# Designing an antibody against a bacterial Big-1 domain

The target is a bacterial Big-1 domain-containing protein, of which this sequence may represent just one domain.

Target sequence: MVTVKVVWRDTGKPVKGSRVAIGFDGFTRGVTDSEYTDEDGEAHFDAEPGTGEVYVDGSTKHRGRISGRIVVYI

The binder is an antibody Fv, made of heavy and light variable domains.

Starting design: VH: EVQLQQSGVELVRAGSSVKMSCKASGYTVTDYPMNWVKQRPGQGLEWIGYNDPAEDDITYNEKFKGKTTLTVDKSSNTAYMQLRSLTSEDSAVYFCARVPGDNGYDGFKYWGQGTTLTVSS VL: DIQMTQIPSSLSASLGDRVSISCRASQDIVDTLNWYQQKPDGTIKLLIYFANRLASGVPSRFSGSGSGTDYSLTISNLEQEDIATYFCQQARRIRFTFGGGTKLEIK

Predicted complex (target, then binder):
Amino acid sequence: MVTVKVVWRDTGKPVKGSRVAIGFDGFTRGVTDSEYTDEDGEAHFDAEPGTGEVYVDGSTKHRGRISGRIVVYI
Amino acid sequence: EVQLQQSGVELVRAGSSVKMSCKASGYTVTDYPMNWVKQRPGQGLEWIGYNDPAEDDITYNEKFKGKTTLTVDKSSNTAYMQLRSLTSEDSAVYFCARVPGDNGYDGFKYWGQGTTLTVSS
Amino acid sequence: DIQMTQIPSSLSASLGDRVSISCRASQDIVDTLNWYQQKPDGTIKLLIYFANRLASGVPSRFSGSGSGTDYSLTISNLEQEDIATYFCQQARRIRFTFGGGTKLEIK
């Protein structure tokens, strides 16, 4: 389980409705299905931990270890 | 600078085999998967498969299983593709290609110049 | 398997024109869509990766857009050097698949 929380950089408030995906390292591991952030700004992924990138609306917002809960700013 | 230099034009008889090469420079060939792509005249591009020596993983498009053998020689820094039991359907340009990093979805940034294979009766 | 449908198959335009090429996937490919240029001499070059990211050394008159199953390549201010065949490619899942290509000519 990986949770991505998207917040506005200026206010710290959660962002609802953002399209989030995770691209994991490894030639064939690939990219998760897109998930949209909920009322709390959170998107949930049934994925094993790994290294990679977090994309919000097509833009890279995190690169590195992806496990548990990740907060990204837009 | 990463470069992929492919072997030259091949003219071979139907029923025979051919082995074409893709020499890597600017990196060690065993560090990244080498992909192969087929282009027939008037048709698009078809992914053949890859050889990933670092993971001991050779994966083929099912359409090319049994036709194709992918190998790598670390000492010459060269990847090879062998095609067996050649028919006119195998006449095409064949490319080697590599992604820039750890992910298959980053696009093939590095391409060889292509090897033209013509299979004659 | 993910099928890629690319439209049009050929395109004739004038220098300075803005043109767009469409690529549709049979299922969601989550922005894992790449665009390639094949020059008349047969050499292939990556233009756009991950739907809208410009590859290094590629002029900014090339741009990519789209999401889900529908993607586009736009070439603004066409130049003579843009005479080529363009291919989209999904990289969501092996086996990787390509669109049928769009041959661009300058009239």
């Amino acid at each position: 389980m990986v949770t991505v929380k998207v917040v506005w950089r200026d206010t710290g408030k959660p962002v609802k409705g953002s399209r989030v995906a995770i691209g994991f390292d490894g030639f064939t591991r690939g990219v998760t299905d897109s998930e949209y952030t909920d009322e709390d700004g959170e998107a949930h992924f049934d994925a094993e931990p790994g290294t990679g990138e977090v994309y919000v609306d097509g833009s890279t917002k995190h690169r590195g270890r992806i496990s548990g809960r990740i907060v990204v700013y837009i | 600078e990463v470069q992929l230099q492919q072997s030259g034009v091949e003219l071979v008889r139907a029923g025979s085999s051919v082995k074409m090469s893709c020499k890597a420079s600017g990196y060690t060939v065993t560090d990244y998967p080498m992909n192969w792509v087929k282009q027939r005249p008037g048709q698009g591009l078809e992914w053949i498969g890859y050889n990933d020596p670092a993971e001991d993983d050779i994966t083929y498009n099912e359409k090319f299983k049994g036709k194709t053998t992918l190998t790598v020689d670390k000492s010459s820094n060269t990847a090879y593709m062998q095609l067996r039991s050649l028919t006119s359907e195998d006449s095409a340009v064949y490319f080697c290609a590599r992604v820039p990093g750890d992910n298959g979805y980053d696009g093939f940034k590095y391409w060889g110049q292509g090897t033209t294979l013509t299979v004659s009766s | 398997d993910i099928q890629m449908t690319q439209i049009p198959s050929s395109l004739s335009a004038s220098l300075g024109d803005r043109v767009s090429i469409s690529c549709r996937a049979s299922q969601d490919i989550v922005d894992t869509l790449n665009w390639y240029q094949q020059k008349p001499d047969g050499t292939i070059k990556l233009l756009i990766y991950f739907a809208n990211r410009l590859a290094s050394g590629v002029p900014s008159r090339f741009s990519g857009s789209g999401s889900g199953t529908d993607y586009s390549l736009t070439i603004s201010n066409l130049e003579q050097e843009d005479i080529a065949t363009y291919f989209c490619q999904q990289a969501r899942r092996i086996r990787f698949t390509f669109g049928g290509g769009t041959k661009l000519e300058i009239k």

The site combines the target's loop from D25 to S34 with nearby strand residues, including R19, G23, E53, Y55 and T60. Initially, heavy P33, Y50 and V99 and light F96 surround target F27, while light D31 and R92 form salt bridges with target R19 and D33, respectively.

Numbering runs sequentially along each chain, without a standard antibody scheme. All structures and outcomes here are model predictions, untested by experiment.

## 1. Heavy N103→D

What does a negative charge do here in CDR-H3? It is expected to reduce affinity. Heavy N103 only grazes target residues F24 to F27, and the mutant has no reliable pose. Repulsion is a plausible cause, since heavy D102 already lies near the like-charged target D25.

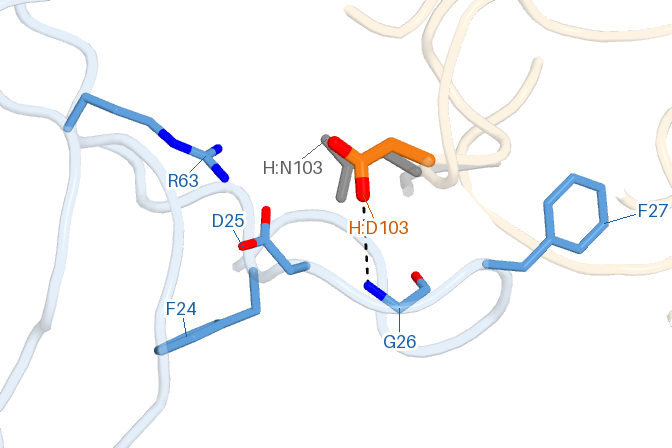
Heavy N103→D near target F24 to F27 and R63, with the old side chain gray, the new one orange and target residues blue. Only one of the repeated predictions is pictured each time, with dashes for its possible hydrogen bonds; the text follows the consensus of the predictions, so the two can differ.

## 2. Light F96→Y

How does an added hydroxyl fare in CDR-L3? The mutant is predicted to bind more weakly. Light F96 packs against target F27, but the tyrosine version cannot be placed with confidence. The hydroxyl may crowd this nonpolar contact or lack a hydrogen-bond partner.

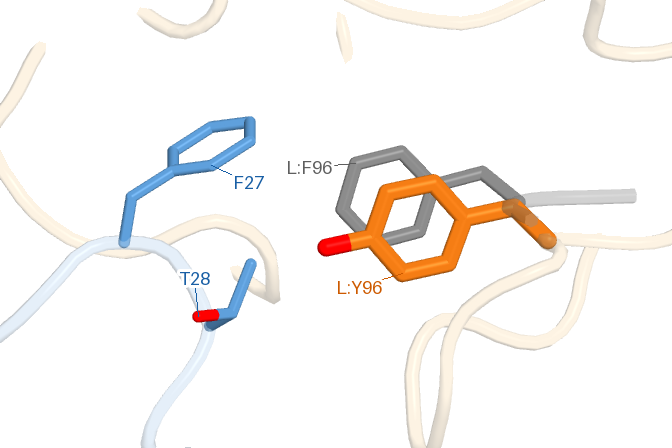
Light F96→Y beside target F27 and T28.

## 3. Heavy G104→H

What happens when this CDR-H3 glycine gains a side chain? Predicted binding stays about the same. Glycine makes a backbone hydrogen bond with target F27; histidine also bonds to that backbone and packs against the residue. Heavy N103 gains a bond to the target G26 backbone.

Three losses may offset these gains: heavy Y50 leaves target T28, heavy Y105 loses its bond to target G23, and light F96 leaves target F27. The starting design is kept.

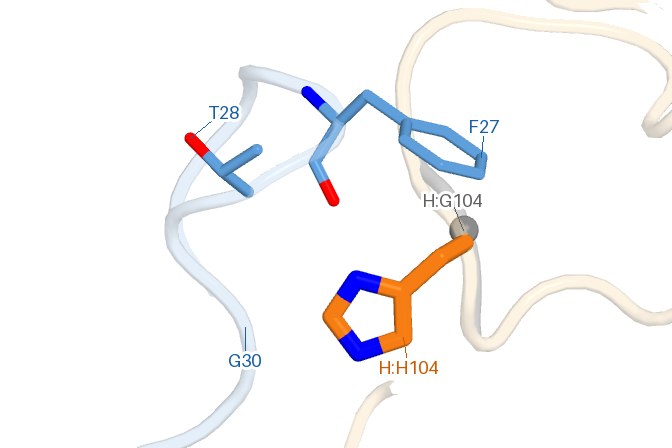
Heavy G104→H with target F27, T28 and G30.

## 4. Light V30→I

What is the effect of one more carbon in CDR-L1? It is computed to be unfavorable. Light V30 rests against target V31, whereas the isoleucine mutant yields no dependable pose. Space may be tight, though the contacts cannot establish that.

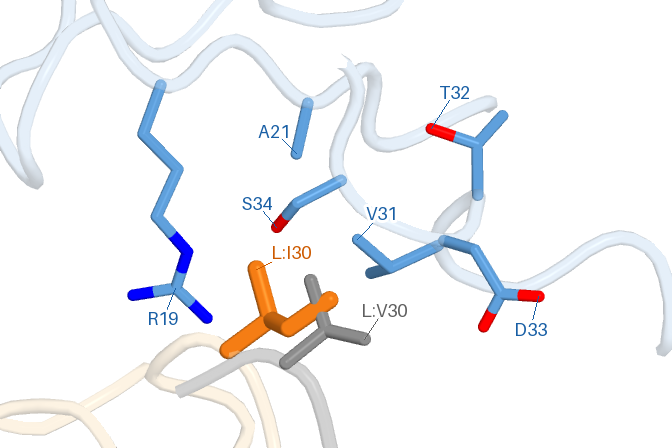
Light V30→I near target R19, A21 and V31 to S34.

## 5. Heavy G104→P

How does proline compare with glycine here? It is expected to enhance affinity, and this mutant becomes the best design so far. Proline trades the backbone bond with target F27 for packing against it, while heavy N103 gains hydrogen bonds to target D25 and the G26 backbone. Heavy Y50 loses contact with target T28, and heavy D102 loses its backbone bond with target F27.

Histidine also packed against target F27 without a net gain, so proline's advantage may come from its compact ring and its restraint of the loop.

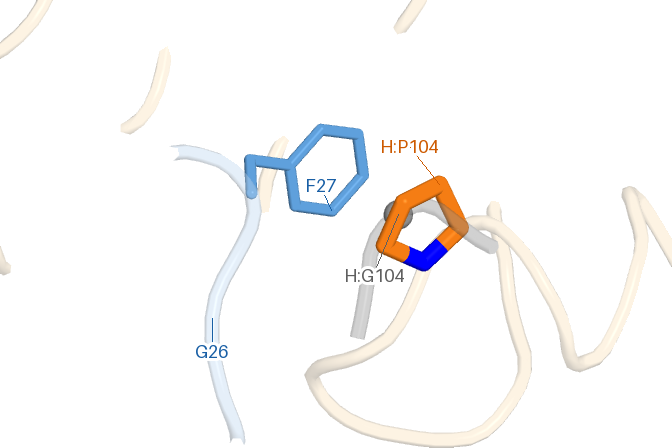
Heavy G104→P beside target G26 and F27.

## 6. Light R53→K

Can lysine stand in for arginine in CDR-L2? The swap is predicted to diminish binding. Light R53 hydrogen-bonds to target T60 and the G58 backbone; with lysine, the pose is uncertain. The charge is unchanged, which suggests that arginine's reach and multiple hydrogen-bond donors matter.

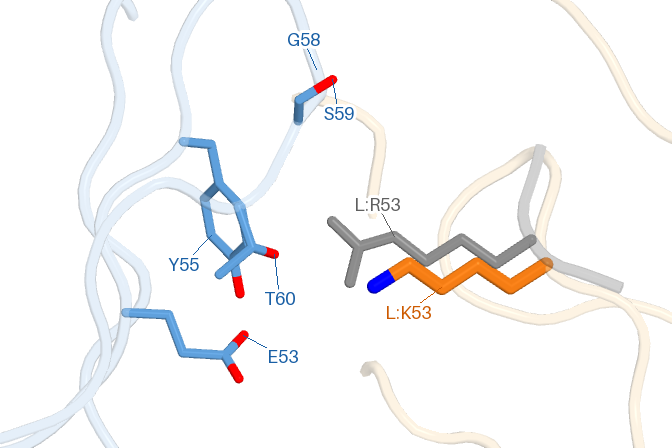
Light R53→K near target E53, Y55 and G58 to T60.

## 7. Light F96→M

What follows from replacing this ring with a flexible, nonpolar chain? The mutant is inferior by the score. Light F96 packs on target F27, and no trustworthy pose emerges with methionine. In this design, the contact may depend on a rigid, flat partner.

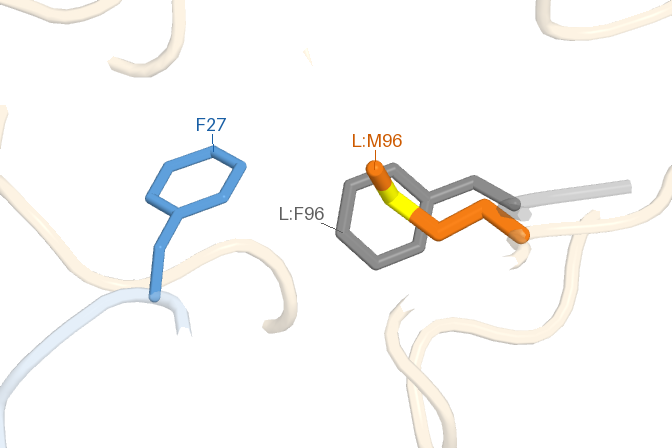
Light F96→M beside target F27.

## 8. Heavy P33→W

How does a large aromatic residue fare in CDR-H1? Affinity is expected to fall. Heavy P33 is among the residues enclosing target F27, and the tryptophan mutant has no convincing placement. Its bulk may intrude on the space that the target's ring needs.

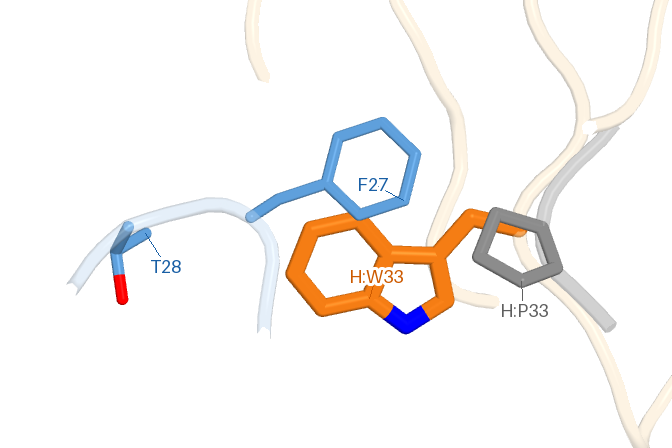
Heavy P33→W with target F27 and T28.

## 9. Light F50→M

What does methionine do at this CDR-L2 position? It is computed to be unfavorable. Both residues pack against target Y55, and heavy N103 even gains packing with target D25, but light R53 loses its bond to the target G58 backbone. Phenylalanine probably matches the tyrosine ring better and may help position light R53.

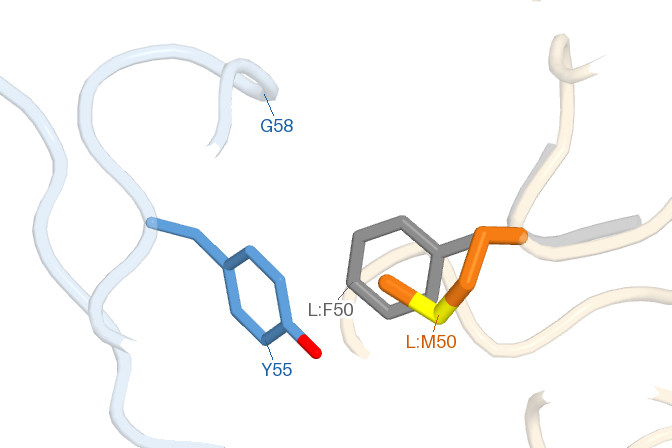
Light F50→M beside target Y55 and G58.

## 10. Light D31→N

What if this CDR-L1 residue keeps its shape but loses its charge? The mutant is predicted to bind more weakly. Light D31 forms a salt bridge with target R19, which neutral asparagine cannot reproduce. The mutant's pose is unresolved, but losing that attraction is a likely explanation.

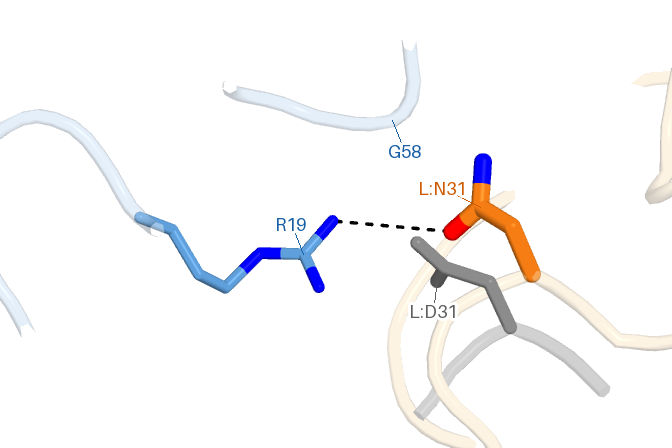
Light D31→N near target R19 and G58.

## 11. Heavy N103→R

What does a positive charge do here in CDR-H3? It is predicted to boost binding greatly, and the mutation joins heavy G104→P in the best design so far. Asparagine's hydrogen bonds to target D25 and G26 give way to packing on target D25 and a salt bridge with target E53. Heavy D102 gains bonds to the target backbone at G26 and F27, while heavy Y105 loses one at G23.

Arginine apparently suits this acidic patch despite the nearby positive charge of target R63. That reading also fits the weaker prediction for aspartate.

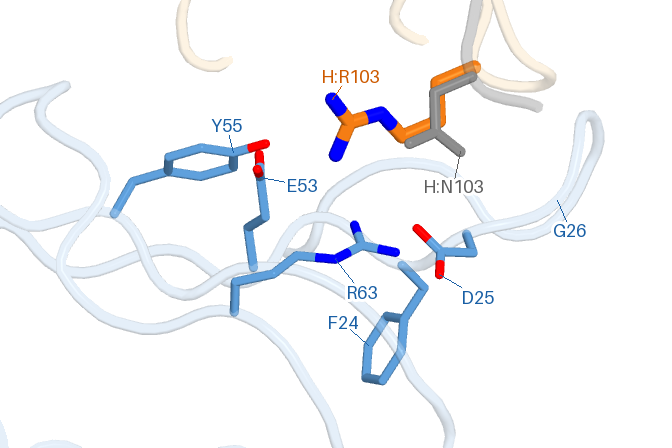
Heavy N103→R among target F24 to G26, E53, Y55 and R63.

## 12. Light R93→N

Does removing this CDR-L3 charge matter? Expected affinity is essentially unchanged. Neither side chain keeps steady contact with the target, which probably explains the indifference. Light R93 stays.

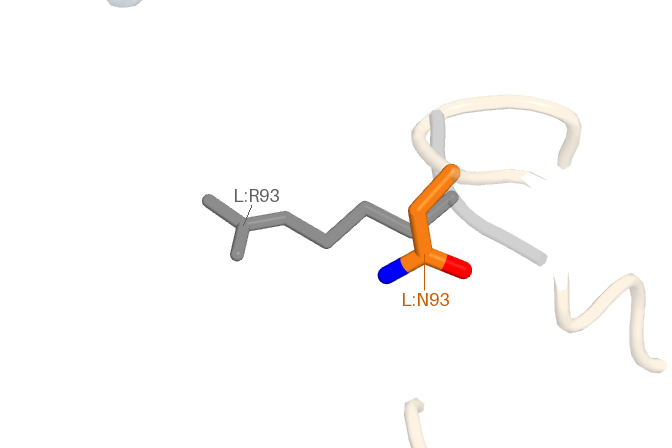
Light R93→N, with no target residue close enough to be drawn.

## 13. Heavy Y105→W

How does a larger ring fare in CDR-H3? The mutant is predicted to bind more tightly, so tryptophan is carried forward. Both rings pack on target G23 and G30, but tyrosine's hydrogen bond to the target F24 backbone is replaced by one to target Y55. Nearby, heavy D102 rearranges its bond with target G26 and loses the one with target F27, and heavy R103 stops packing on target D25.

Glycines leave room for a ring to lie close to the backbone. The broad indole may cover that surface better while donating a hydrogen bond.

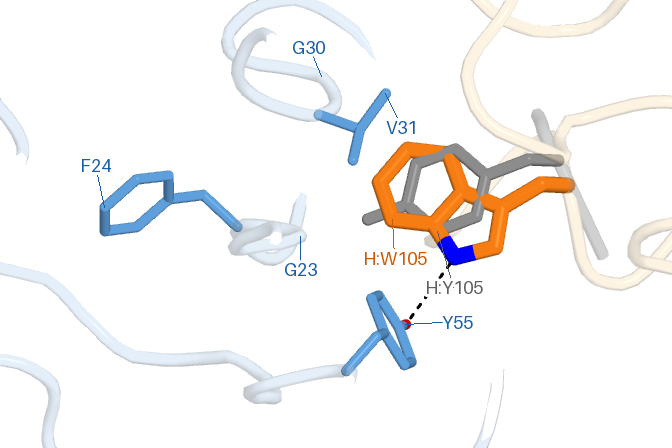
Heavy Y105→W with target G23, F24, G30, V31 and Y55.

## 14. Light V30→H

What does a polar ring do in place of this valine? It is expected to reduce affinity. Valine packs on target V31, whereas histidine packs against and hydrogen-bonds to target D33 and S34. These bonds may merely replace bonds to water while a nonpolar contact is sacrificed. Together with the isoleucine result, this suggests a preference for a small hydrophobic residue.

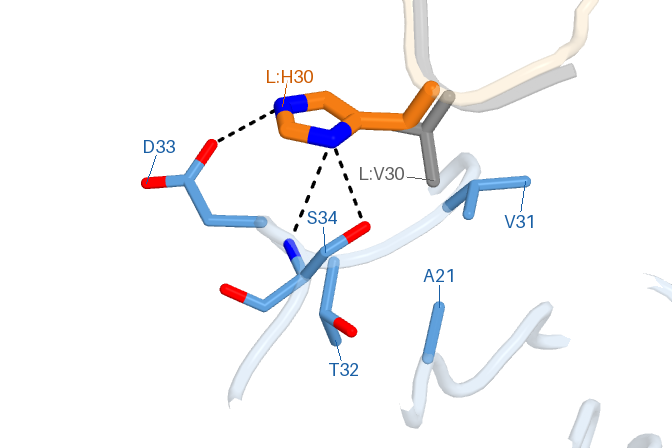
Light V30→H near target A21 and V31 to S34.

## 15. Light I94→G

What happens when this CDR-L3 side chain is removed? The change is computed to be favorable and enters the best design so far. Light I94 touched target T28 at the start but by now has no steady contact. Glycine makes a backbone hydrogen bond with target F27, and light R92 adds bonds to the target backbone at V31 and T32, although heavy R103 loses a salt bridge it had formed with target D25.

Glycine's small size and flexibility probably let the two backbones settle together.

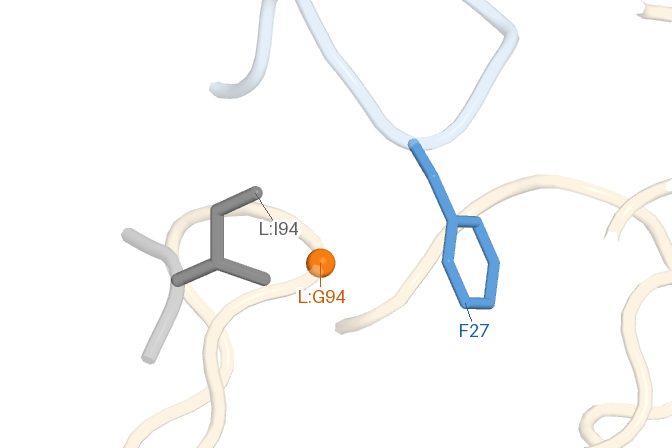
Light I94→G beside target F27, with the old binder laid onto the new pose.

## 16. Light F96→M

How does this mutation fare in the current background? The mutant scores about level with the best design so far. Methionine packs on target F27 as phenylalanine does, and light R92 gains packing with target V31. Light F96 is retained.

The same swap was unfavorable before heavy N103→R/Y105→W and light I94→G. Those mutations may make the interface less dependent on this ring, though none can be singled out.

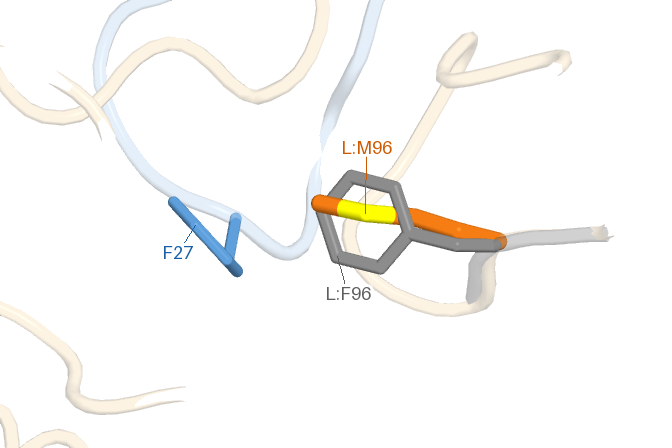
Light F96→M beside target F27.

## The resulting design

The best design overall carries heavy N103→R/G104→P/Y105→W and light I94→G. It is predicted to bind far more tightly than the start, with a confidently modelled interface.

Final design: VH: EVQLQQSGVELVRAGSSVKMSCKASGYTVTDYPMNWVKQRPGQGLEWIGYNDPAEDDITYNEKFKGKTTLTVDKSSNTAYMQLRSLTSEDSAVYFCARVPGDRPWDGFKYWGQGTTLTVSS VL: DIQMTQIPSSLSASLGDRVSISCRASQDIVDTLNWYQQKPDGTIKLLIYFANRLASGVPSRFSGSGSGTDYSLTISNLEQEDIATYFCQQARRGRFTFGGGTKLEIK

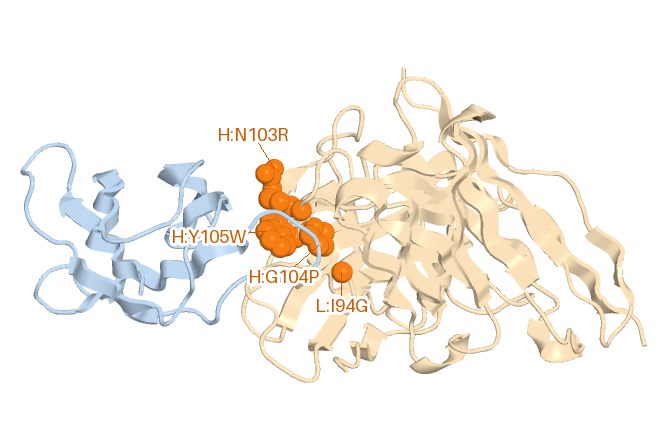
The final complex, with the target pale blue, the binder pale orange and side chains that differ from the start as orange spheres.

## What this target wants

The predictions favor a close, largely nonpolar enclosure for target F27, built from heavy P33, Y50, V99 and P104 and light F96. In CDR-H3, they favor a long cationic residue at heavy 103 to reach target E53, proline at heavy 104, and a broad ring at heavy 105 to cover target G23 and G30 and bond to Y55.

On the light chain, they favor valine at 30 against target V31, an acid at 31 for target R19, an aromatic ring at 50 against target Y55, and arginine at 53 for target G58 and T60. Glycine at light 94 allows backbone pairing with target F27. Light R92 bonds to target V31, T32 and D33, though it was never varied, while light 93 appears to matter little.

The predictions argue against an acid at heavy 103, tryptophan at heavy 33, larger residues at light 30, and even the conservative-looking light D31→N, R53→K and F96→Y. Methionine is disfavored at light 50, and at light 96 it is tolerated only in the later background.